# Shaping a minibinder against the toxin RelE

An arginine on a helix near the end of the target offered a long, positively charged side chain, able both to pack and to form salt bridges. The target was the bacterial addiction module toxin RelE, and the binder was a 92-residue minibinder. All structures and binding changes described here were computed, not measured.

Target sequence: MKSRQLAELFAQLADGESLGMPISRPMPVVEHGVHELRVKDRTGQYRIFYFTKKADAILIFHFFKKKTQETPKQEIETAKNRLKEML

Starting binder: MKKKKSKTKPKIIEPIKDKDKSIIIIDLKGLSPDEFEDIVLSFGKFLTSSKNKKLEMDVFFKKKGKIGAYLIIRSKKPLKELLKKVRKILKQ

Structure prediction before any mutation:
Amino acid sequence: MKSRQLAELFAQLADGESLGMPISRPMPVVEHGVHELRVKDRTGQYRIFYFTKKADAILIFHFFKKKTQETPKQEIETAKNRLKEML
Amino acid sequence: MKKKKSKTKPKIIEPIKDKDKSIIIIDLKGLSPDEFEDIVLSFGKFLTSSKNKKLEMDVFFKKKGKIGAYLIIRSKKPLKELLKKVRKILKQ
Repeated sequence: MKSRQLAELFAQLADGESLGMPISRPMPVVEHGVHELRVKDRTGQYRIFYFTKKADAILIFHFFKKKTQETPKQEIETAKNRLKEML
Repeated sequence: MKKKKSKTKPKIIEPIKDKDKSIIIIDLKGLSPDEFEDIVLSFGKFLTSSKNKKLEMDVFFKKKGKIGAYLIIRSKKPLKELLKKVRKILKQ
């Protein structure tokens, strides 16, 4: 299933559409408007945090490799700090 | 049928130093969807390696139907070192 390319997904978001499970899910523990995108290729499974509440942009601000089912607390804290630096 | 890469290359814009960080902005405008994905994933994977954990990456994707995407790399590394690594990933 799926084969939608990353550029197509972000173009959809830029047009005001939302992405849903299973490819994207909300991550309000980081901040309201933050979501986690699932990305997979031959080298592994990755997660991307993106933020939709900027008026003029979708901000992609955190990228990490999936090692466990749950998002590690360290990744959440890193994401919070990075987003705070960017507003 | 077209099978060639876009003739537009990612362009490095205004490599600068801001406070104690080197900043490189890469303009991704005009890239095909495949090229955009390849570059974003290549830099994402680069950042997850243990040697580069202190590097930060942001991608801004403009809304309102404008095709504009910028990849921003920030690092405490000296700008010249950072540029060398970035150009290698971009194959420039």

That arginine, target Arg82, paired with binder Asp58. The binder's third strand ran alongside target Ile58 and Ile60, joined to them by backbone hydrogen bonds, while its first helix stretched from target Leu6 to Phe63 and Phe64. Each mutant was made by replacing residues in the best binder so far, called the parent.

## Mutant 1

With Phe60Ala, in the third strand, the predicted interface was worse than the parent's. The phenylalanine had rested against target Leu59, whereas the alanine mutant could not be placed reliably. A methyl group was probably too small to support the strand here.

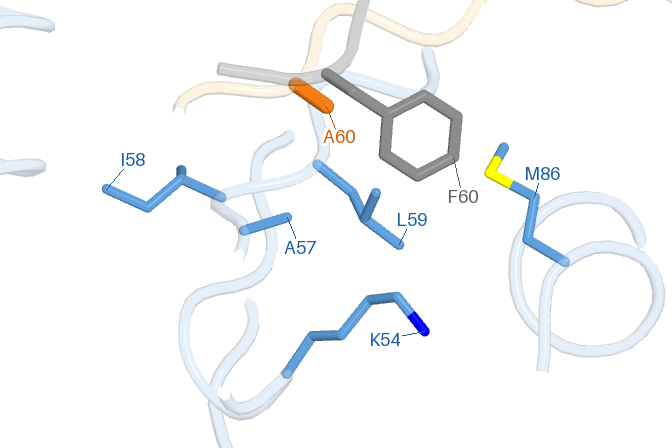
Phe60Ala near target Lys54, Ala57 and Leu59, with the old side chain gray, the new one orange and target residues blue. Each close-up shows one of several predicted models, with close polar atoms joined by dashes; the text counts only contacts that most of the models share.

## Mutant 2

Swapping in Phe61Ile, one position along, gave a stronger predicted binder, which became the parent. Isoleucine kept the backbone bond to target Ile58 and the packing against Phe10, giving up only Ala14. Binder Thr48 also gained contact with target Tyr46 and Lys65. Beta-branched side chains favor strands, which may have helped the binder settle.

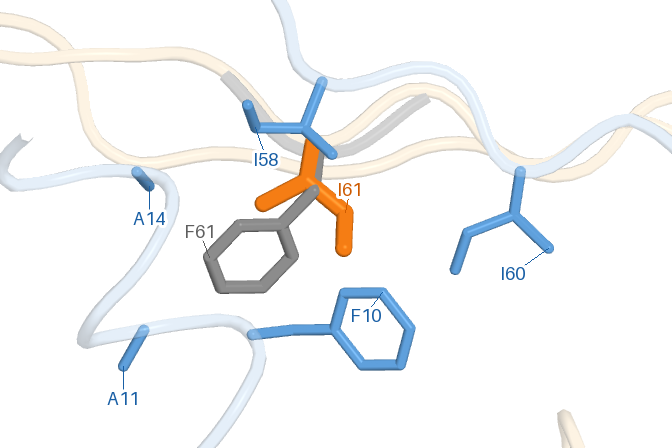
Phe61Ile beside target Phe10, Ala14 and Ile58.

## Mutant 3

When the binder carried Glu37Met, Asp38Glu and Thr48Gly in the helix and Val59Leu in the strand, its predicted affinity fell sharply. No dependable binding mode emerged. Binder Glu37 had hydrogen-bonded to the target backbone from Arg4 to Leu6, which methionine could hardly imitate. Thr48 had met the aromatic patch around target Phe63, Val59 had paired with target Ile60, and Asp38 had lacked a steady partner. No single replacement could be blamed.

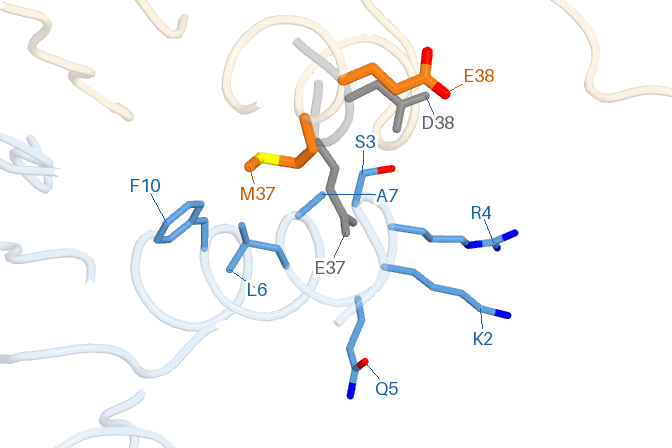
Glu37Met and Asp38Glu near target Arg4, Gln5 and Leu6.

## Mutant 4

The modelled interface for Pro33Ile, Leu41Trp, Met57Glu and Lys64Leu was poorer than the parent's. In the helix, Ile33 reached target Arg4, and Trp41 added target Val39, Asp41 and Tyr46 to leucine's contacts. However, the binder shifted, and its Thr48 left the aromatic patch. Its loop lost the backbone bond from position 64 to target Ala14, and Glu57 found no partner. The bulky tryptophan may have gained local packing at the expense of overall fit.

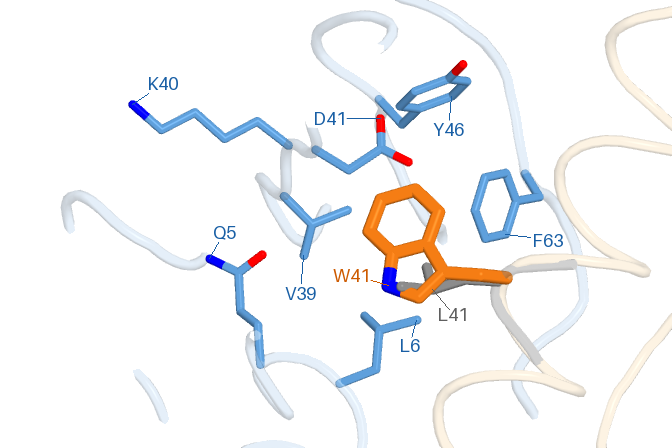
Leu41Trp among target Leu6, Val39, Asp41, Tyr46 and Phe63.

## Mutant 5

Introducing Leu41Pro, Asp58Phe, Ile61Met and Lys63Phe left a far weaker predicted binder. It had no clear placement on the target. Proline probably disturbed the helix where Leu41 had touched target Leu6 and Phe63, and Phe58 could not form the salt bridge to target Arg82. The other replacements put at risk the strand's packing on target Phe10 and the loop's hydrogen bonds to target Thr52 and Lys54.

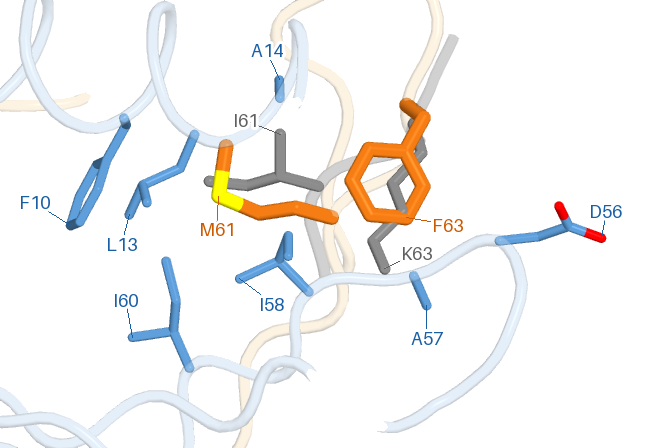
Lys63Phe and Ile61Met near target Phe10, Asp56 and Ile58.

## Mutant 6

With Glu37Ser, Met57Trp, Ile61Leu and Lys63Val, the expected affinity dropped steeply. The strand pairing slipped by two residues: binder position 61 bonded to target Ile60 instead of Ile58, and position 63 to target Ile58 instead of Asp56. Ser37 bonded to the backbone of target Ala7 rather than Arg4 through Leu6, and Trp57 only grazed target Arg82. Losing the lysine's bonds to target Thr52 and Lys54 may have freed the strand to slide.

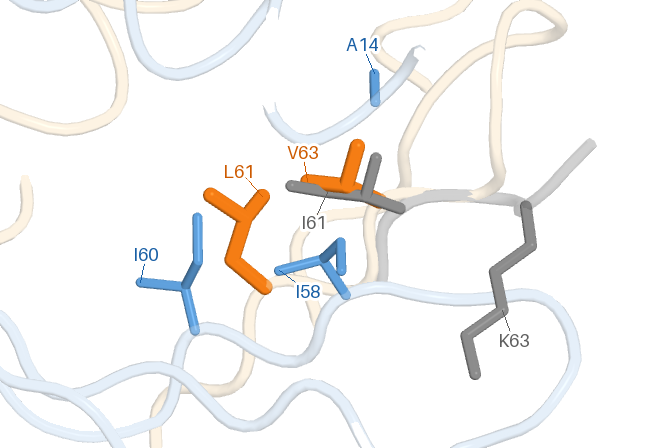
Lys63Val and Ile61Leu near target Ala14, Ile58 and Ile60, with the old binder laid onto the new pose.

## Mutant 7

For Glu37Asp, Lys45His, Thr48Val and Lys66Arg, the computed interface was better than the parent's, and all four were carried forward. The shorter Asp37 bonded to the backbone of target Leu6 and Ala7, and binder Asp34 gained a hydrogen bond to target Gln5. A carboxylate suits the start of a helix, as here, where backbone NH groups lack partners.

His45 exchanged lysine's salt bridge with target Asp41 for a hydrogen bond, Val48 stayed on the aromatic patch, and Arg66, in a loop, made no lasting contact. Their contributions could not be separated.

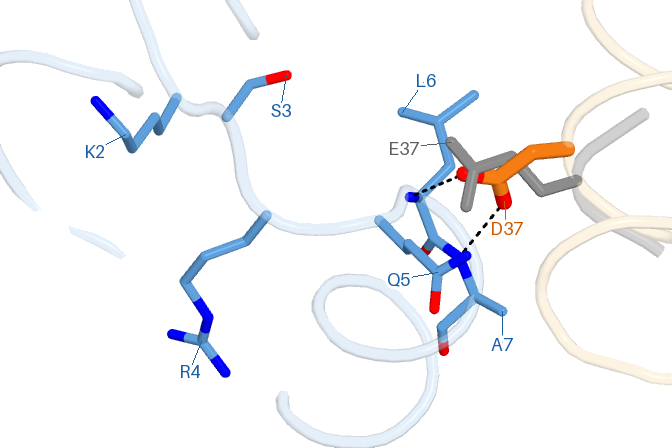
Glu37Asp beside target Gln5, Leu6 and Ala7.

## Mutant 8

Putting Phe60Glu into the strand made a much weaker predicted binder. The ring had lain against target Lys54 and Ala57, but glutamate held neither. Binder Glu56, Met57 and Asp58 also lost their hold on target Arg82. Together with the alanine result, this suggested that a large nonpolar side chain helped seat the strand.

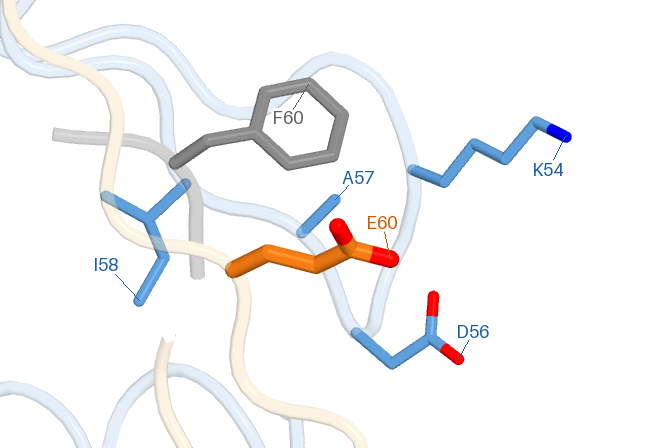
Phe60Glu near target Lys54, Asp56 and Ala57.

## Mutant 9

When the helix carried Phe36Leu, predicted affinity fell. Leucine retained target Ala7 and Phe10 but no longer reached Leu6. New contacts from binder Val40 and His45 did not make up the difference, so the broader ring probably covered this nonpolar surface better.

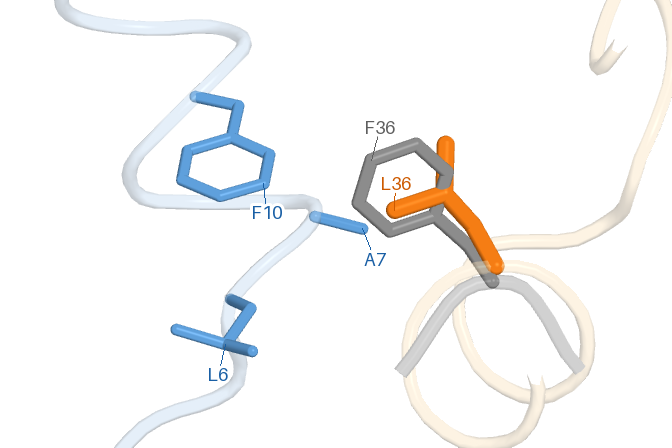
Phe36Leu beside target Leu6, Ala7 and Phe10.

## Mutant 10

The predicted interface for Leu47Tyr, in the helix, improved on the parent's, and the replacement was kept. Leucine had only brushed target Phe63. Tyrosine packed against target His62 and Phe63 and hydrogen-bonded to His62 and Arg82. Its longer reach and polar tip apparently suited a spot where aromatic and polar groups met.

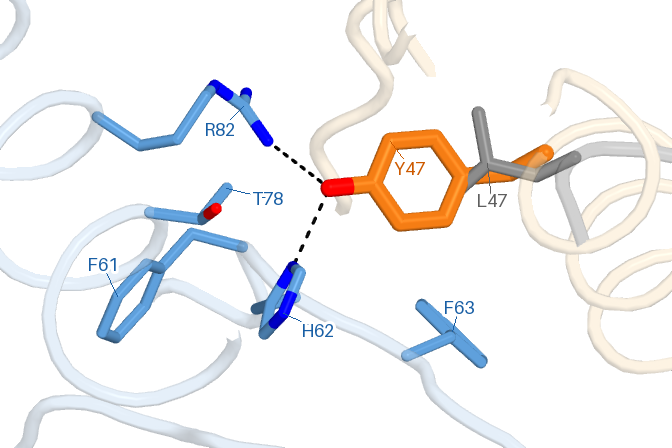
Leu47Tyr beside target His62, Phe63 and Arg82.

## Mutant 11

Swapping in Lys63Met, in the loop after the third strand, weakened predicted binding. Methionine preserved the backbone bond to target Asp56 and the nearby packing, and even added target Ala14. It could not, however, hydrogen-bond to the backbone of target Thr52 and Lys54. The lysine's amino group therefore seemed to matter more than extra nonpolar contact.

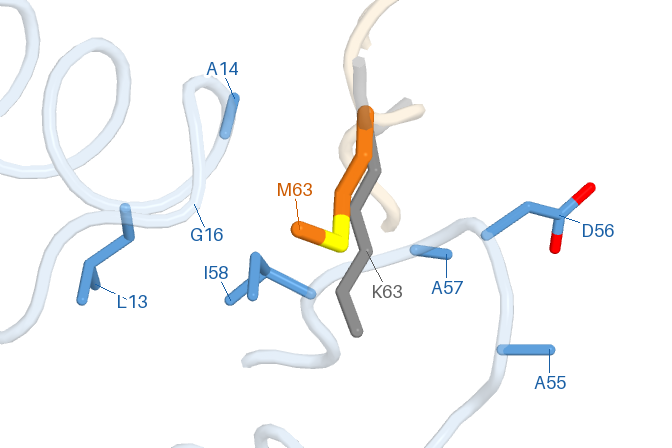
Lys63Met near target Ala14, Asp56, Ala57 and Ile58.

## Mutant 12

Once the binder bore Pro33Leu, Asp37Tyr, Val48Trp and Val59Tyr, its computed affinity fell a long way. No convincing complex was found. Pro33 had been marginal to the interface, but the other replacements put large rings where compact residues had fitted against target Leu6, Phe63 and Ile60. Crowding was a plausible cause, as was the loss of the carboxylate.

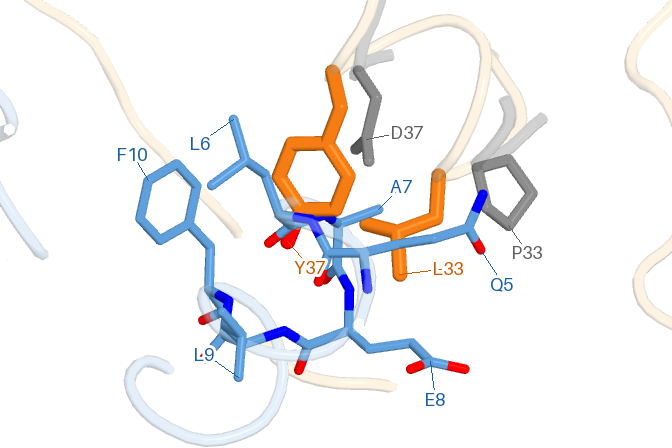
Asp37Tyr and Pro33Leu near target Gln5, Leu6 and Ala7, with the mutant laid onto the parent's pose.

## Mutant 13

With Lys62Arg, at the end of the third strand, the modelled interface was about equal to the parent's, and the parent was retained. Both side chains merely skimmed target Ala14, Asp56 and Ala57, although binder Phe60 traded target Leu59 for Ala57. Keeping the charge at a peripheral position seemed to change little.

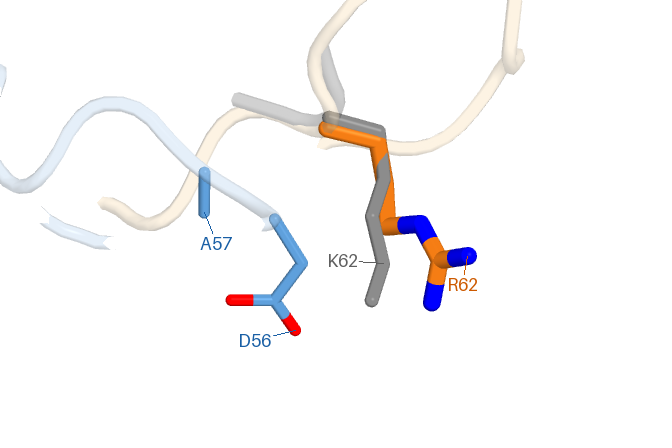
Lys62Arg near target Asp56 and Ala57.

## Mutant 14

Introducing Phe36Tyr, Asp37Lys, Tyr47Arg and Glu56Arg produced a far weaker predicted binder. Its position on the target was uncertain. Lys37 brought positive charge to where aspartate had accepted bonds from the target backbone, while Arg47 and Arg56 replaced residues that had touched target Arg82. Charge repulsion may have contributed, and the effect of the new hydroxyl at position 36 remained unknown.

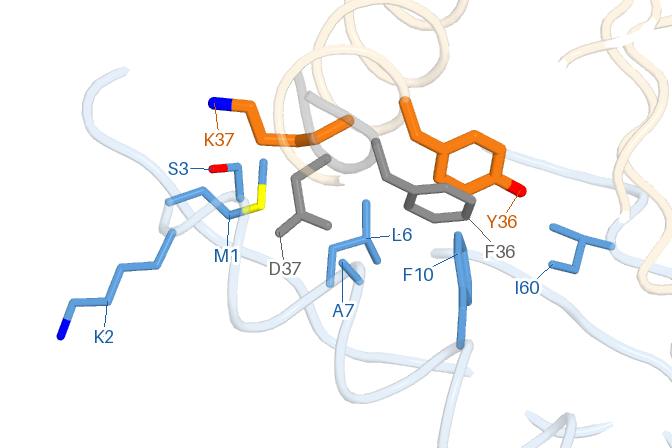
Asp37Lys and Phe36Tyr near target Leu6, Ala7 and Phe10.

## Mutant 15

When the helix carried Ser42Leu, expected affinity dropped sharply. Neither residue made steady contact with the target. Elsewhere, binder Tyr47 lost its bond to target Arg82, and binder Asp58 its packing on target Leu59, but the contacts did not readily explain so large an effect.

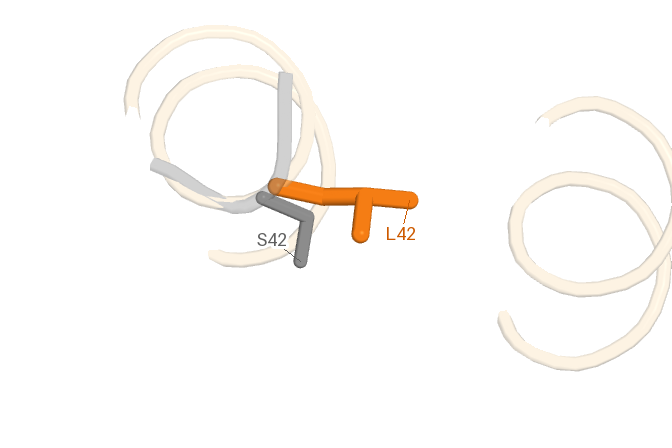
Ser42Leu, with no target residue close enough to be drawn.

## Mutant 16

The computed interface for Pro33Ala, Asp37Gln, His45Met and Val59Glu was far worse than the parent's. The mutant found no well-defined position. Besides altering the peripheral Pro33, it removed the negative charge beside target Leu6 and Ala7 and the hydrogen-bond partner of target Asp41. It also put a charge where valine had packed against target Ile60, which was probably costly.

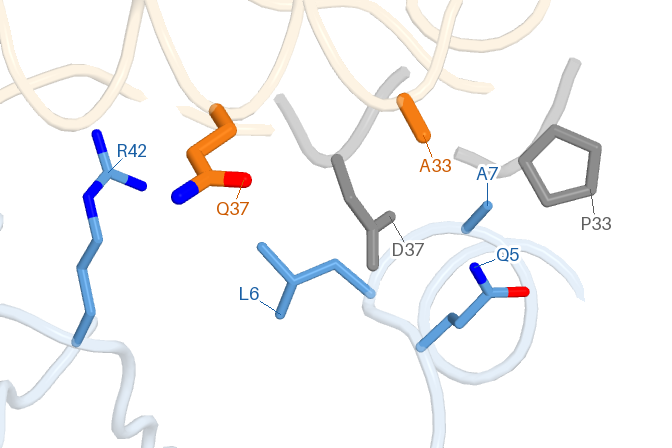
Asp37Gln and Pro33Ala near target Gln5, Leu6 and Ala7, with the mutant laid onto the parent's pose.

## Mutant 17

Swapping in Leu41Met, Gly44Ile, His45Tyr and Ile61Met left a roughly equal predicted binder, so the parent stayed. Met41 and Ile44 added packing on target Tyr46, Tyr45 kept the bond to target Asp41, and Met61 reproduced isoleucine's contacts. Meanwhile, binder Val40 lost its packing on target Phe63, as did binder Tyr47 on target His62. Gains and losses may have cancelled.

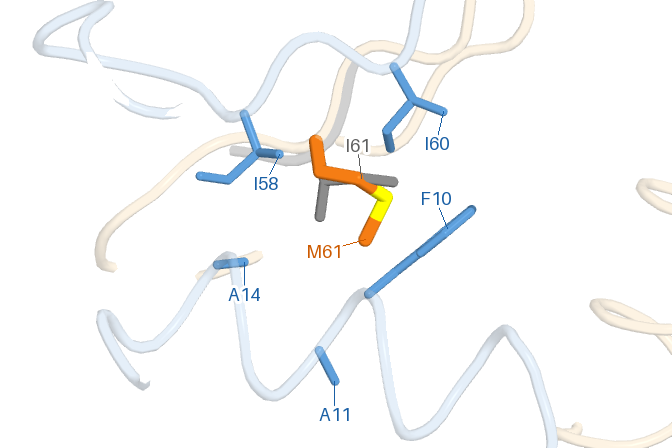
Ile61Met beside target Phe10, Ile58 and Ile60.

## Mutant 18

With Pro10Ala, Pro33Asp, Val40Leu and Leu41Met, predicted affinity rose, and all four were kept. Leu40 reached target Leu6 and Ile60 instead of Phe63, while Met41 held target Leu6 and added Val39, Asp41 and Phe63. Asp33 settled against target Ala7 despite the like charge of nearby Glu8, and Ala10, in a loop, had no steady partner. Fuller nonpolar packing beneath the helix was a plausible explanation, although no replacement was tested alone.

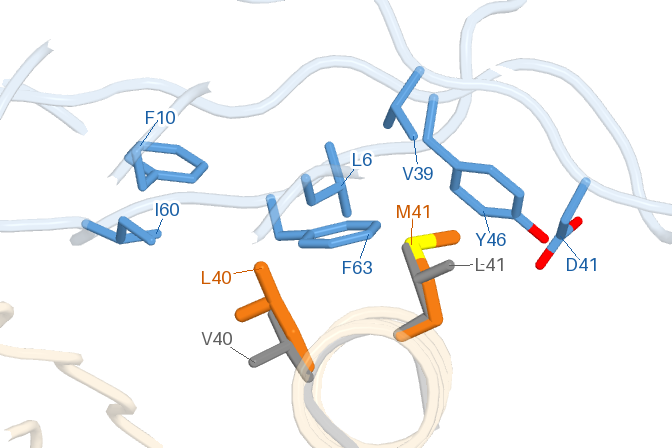
Leu41Met and Val40Leu among target Leu6, Val39, Ile60 and Phe63.

## The resulting design

Mutant 18 was the best design overall, with far better predicted binding than the start. It carried Pro10Ala, Pro33Asp, Glu37Asp, Val40Leu, Leu41Met, Lys45His, Leu47Tyr, Thr48Val, Phe61Ile and Lys66Arg.

Final binder: MKKKKSKTKAKIIEPIKDKDKSIIIIDLKGLSDDEFDDILMSFGHFYVSSKNKKLEMDVFIKKKGRIGAYLIIRSKKPLKELLKKVRKILKQ

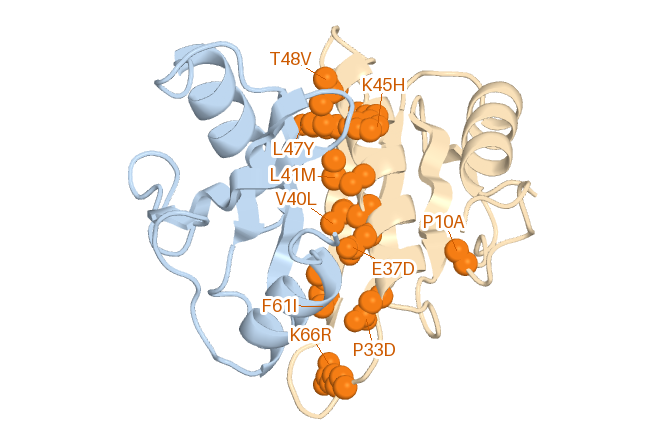
The whole final complex, with the target pale blue, the binder pale orange and side chains that differ from the start as orange spheres.

## What RelE wanted from a binder

The predictions favored a strand paired with target Ile58 and Ile60, beside a helix covering the surface from target Leu6 to Phe63. Single replacements gave the clearest evidence. They supported phenylalanine at binder positions 36 and 60, isoleucine at 61 against target Phe10, tyrosine at 47 against target His62 and Phe63, and lysine at 63 to bond with the target's loop backbone.

Combined replacements suggested, less firmly, an acidic residue at binder position 37, leucine and methionine at 40 and 41, a hydrogen-bond partner for target Asp41 at binder position 45, and compact valines at 48 and 59.

The predictions disfavored a tiny or acidic residue at binder position 60, leucine at 36 or 42, and loss of the amino group at 63. Mutants with a mid-helix proline or added positive charge near target Arg82 also fared badly, though they carried other changes too. Extra packing offered no predicted benefit when it came with a shifted binder or the loss of the loop's hydrogen bonds.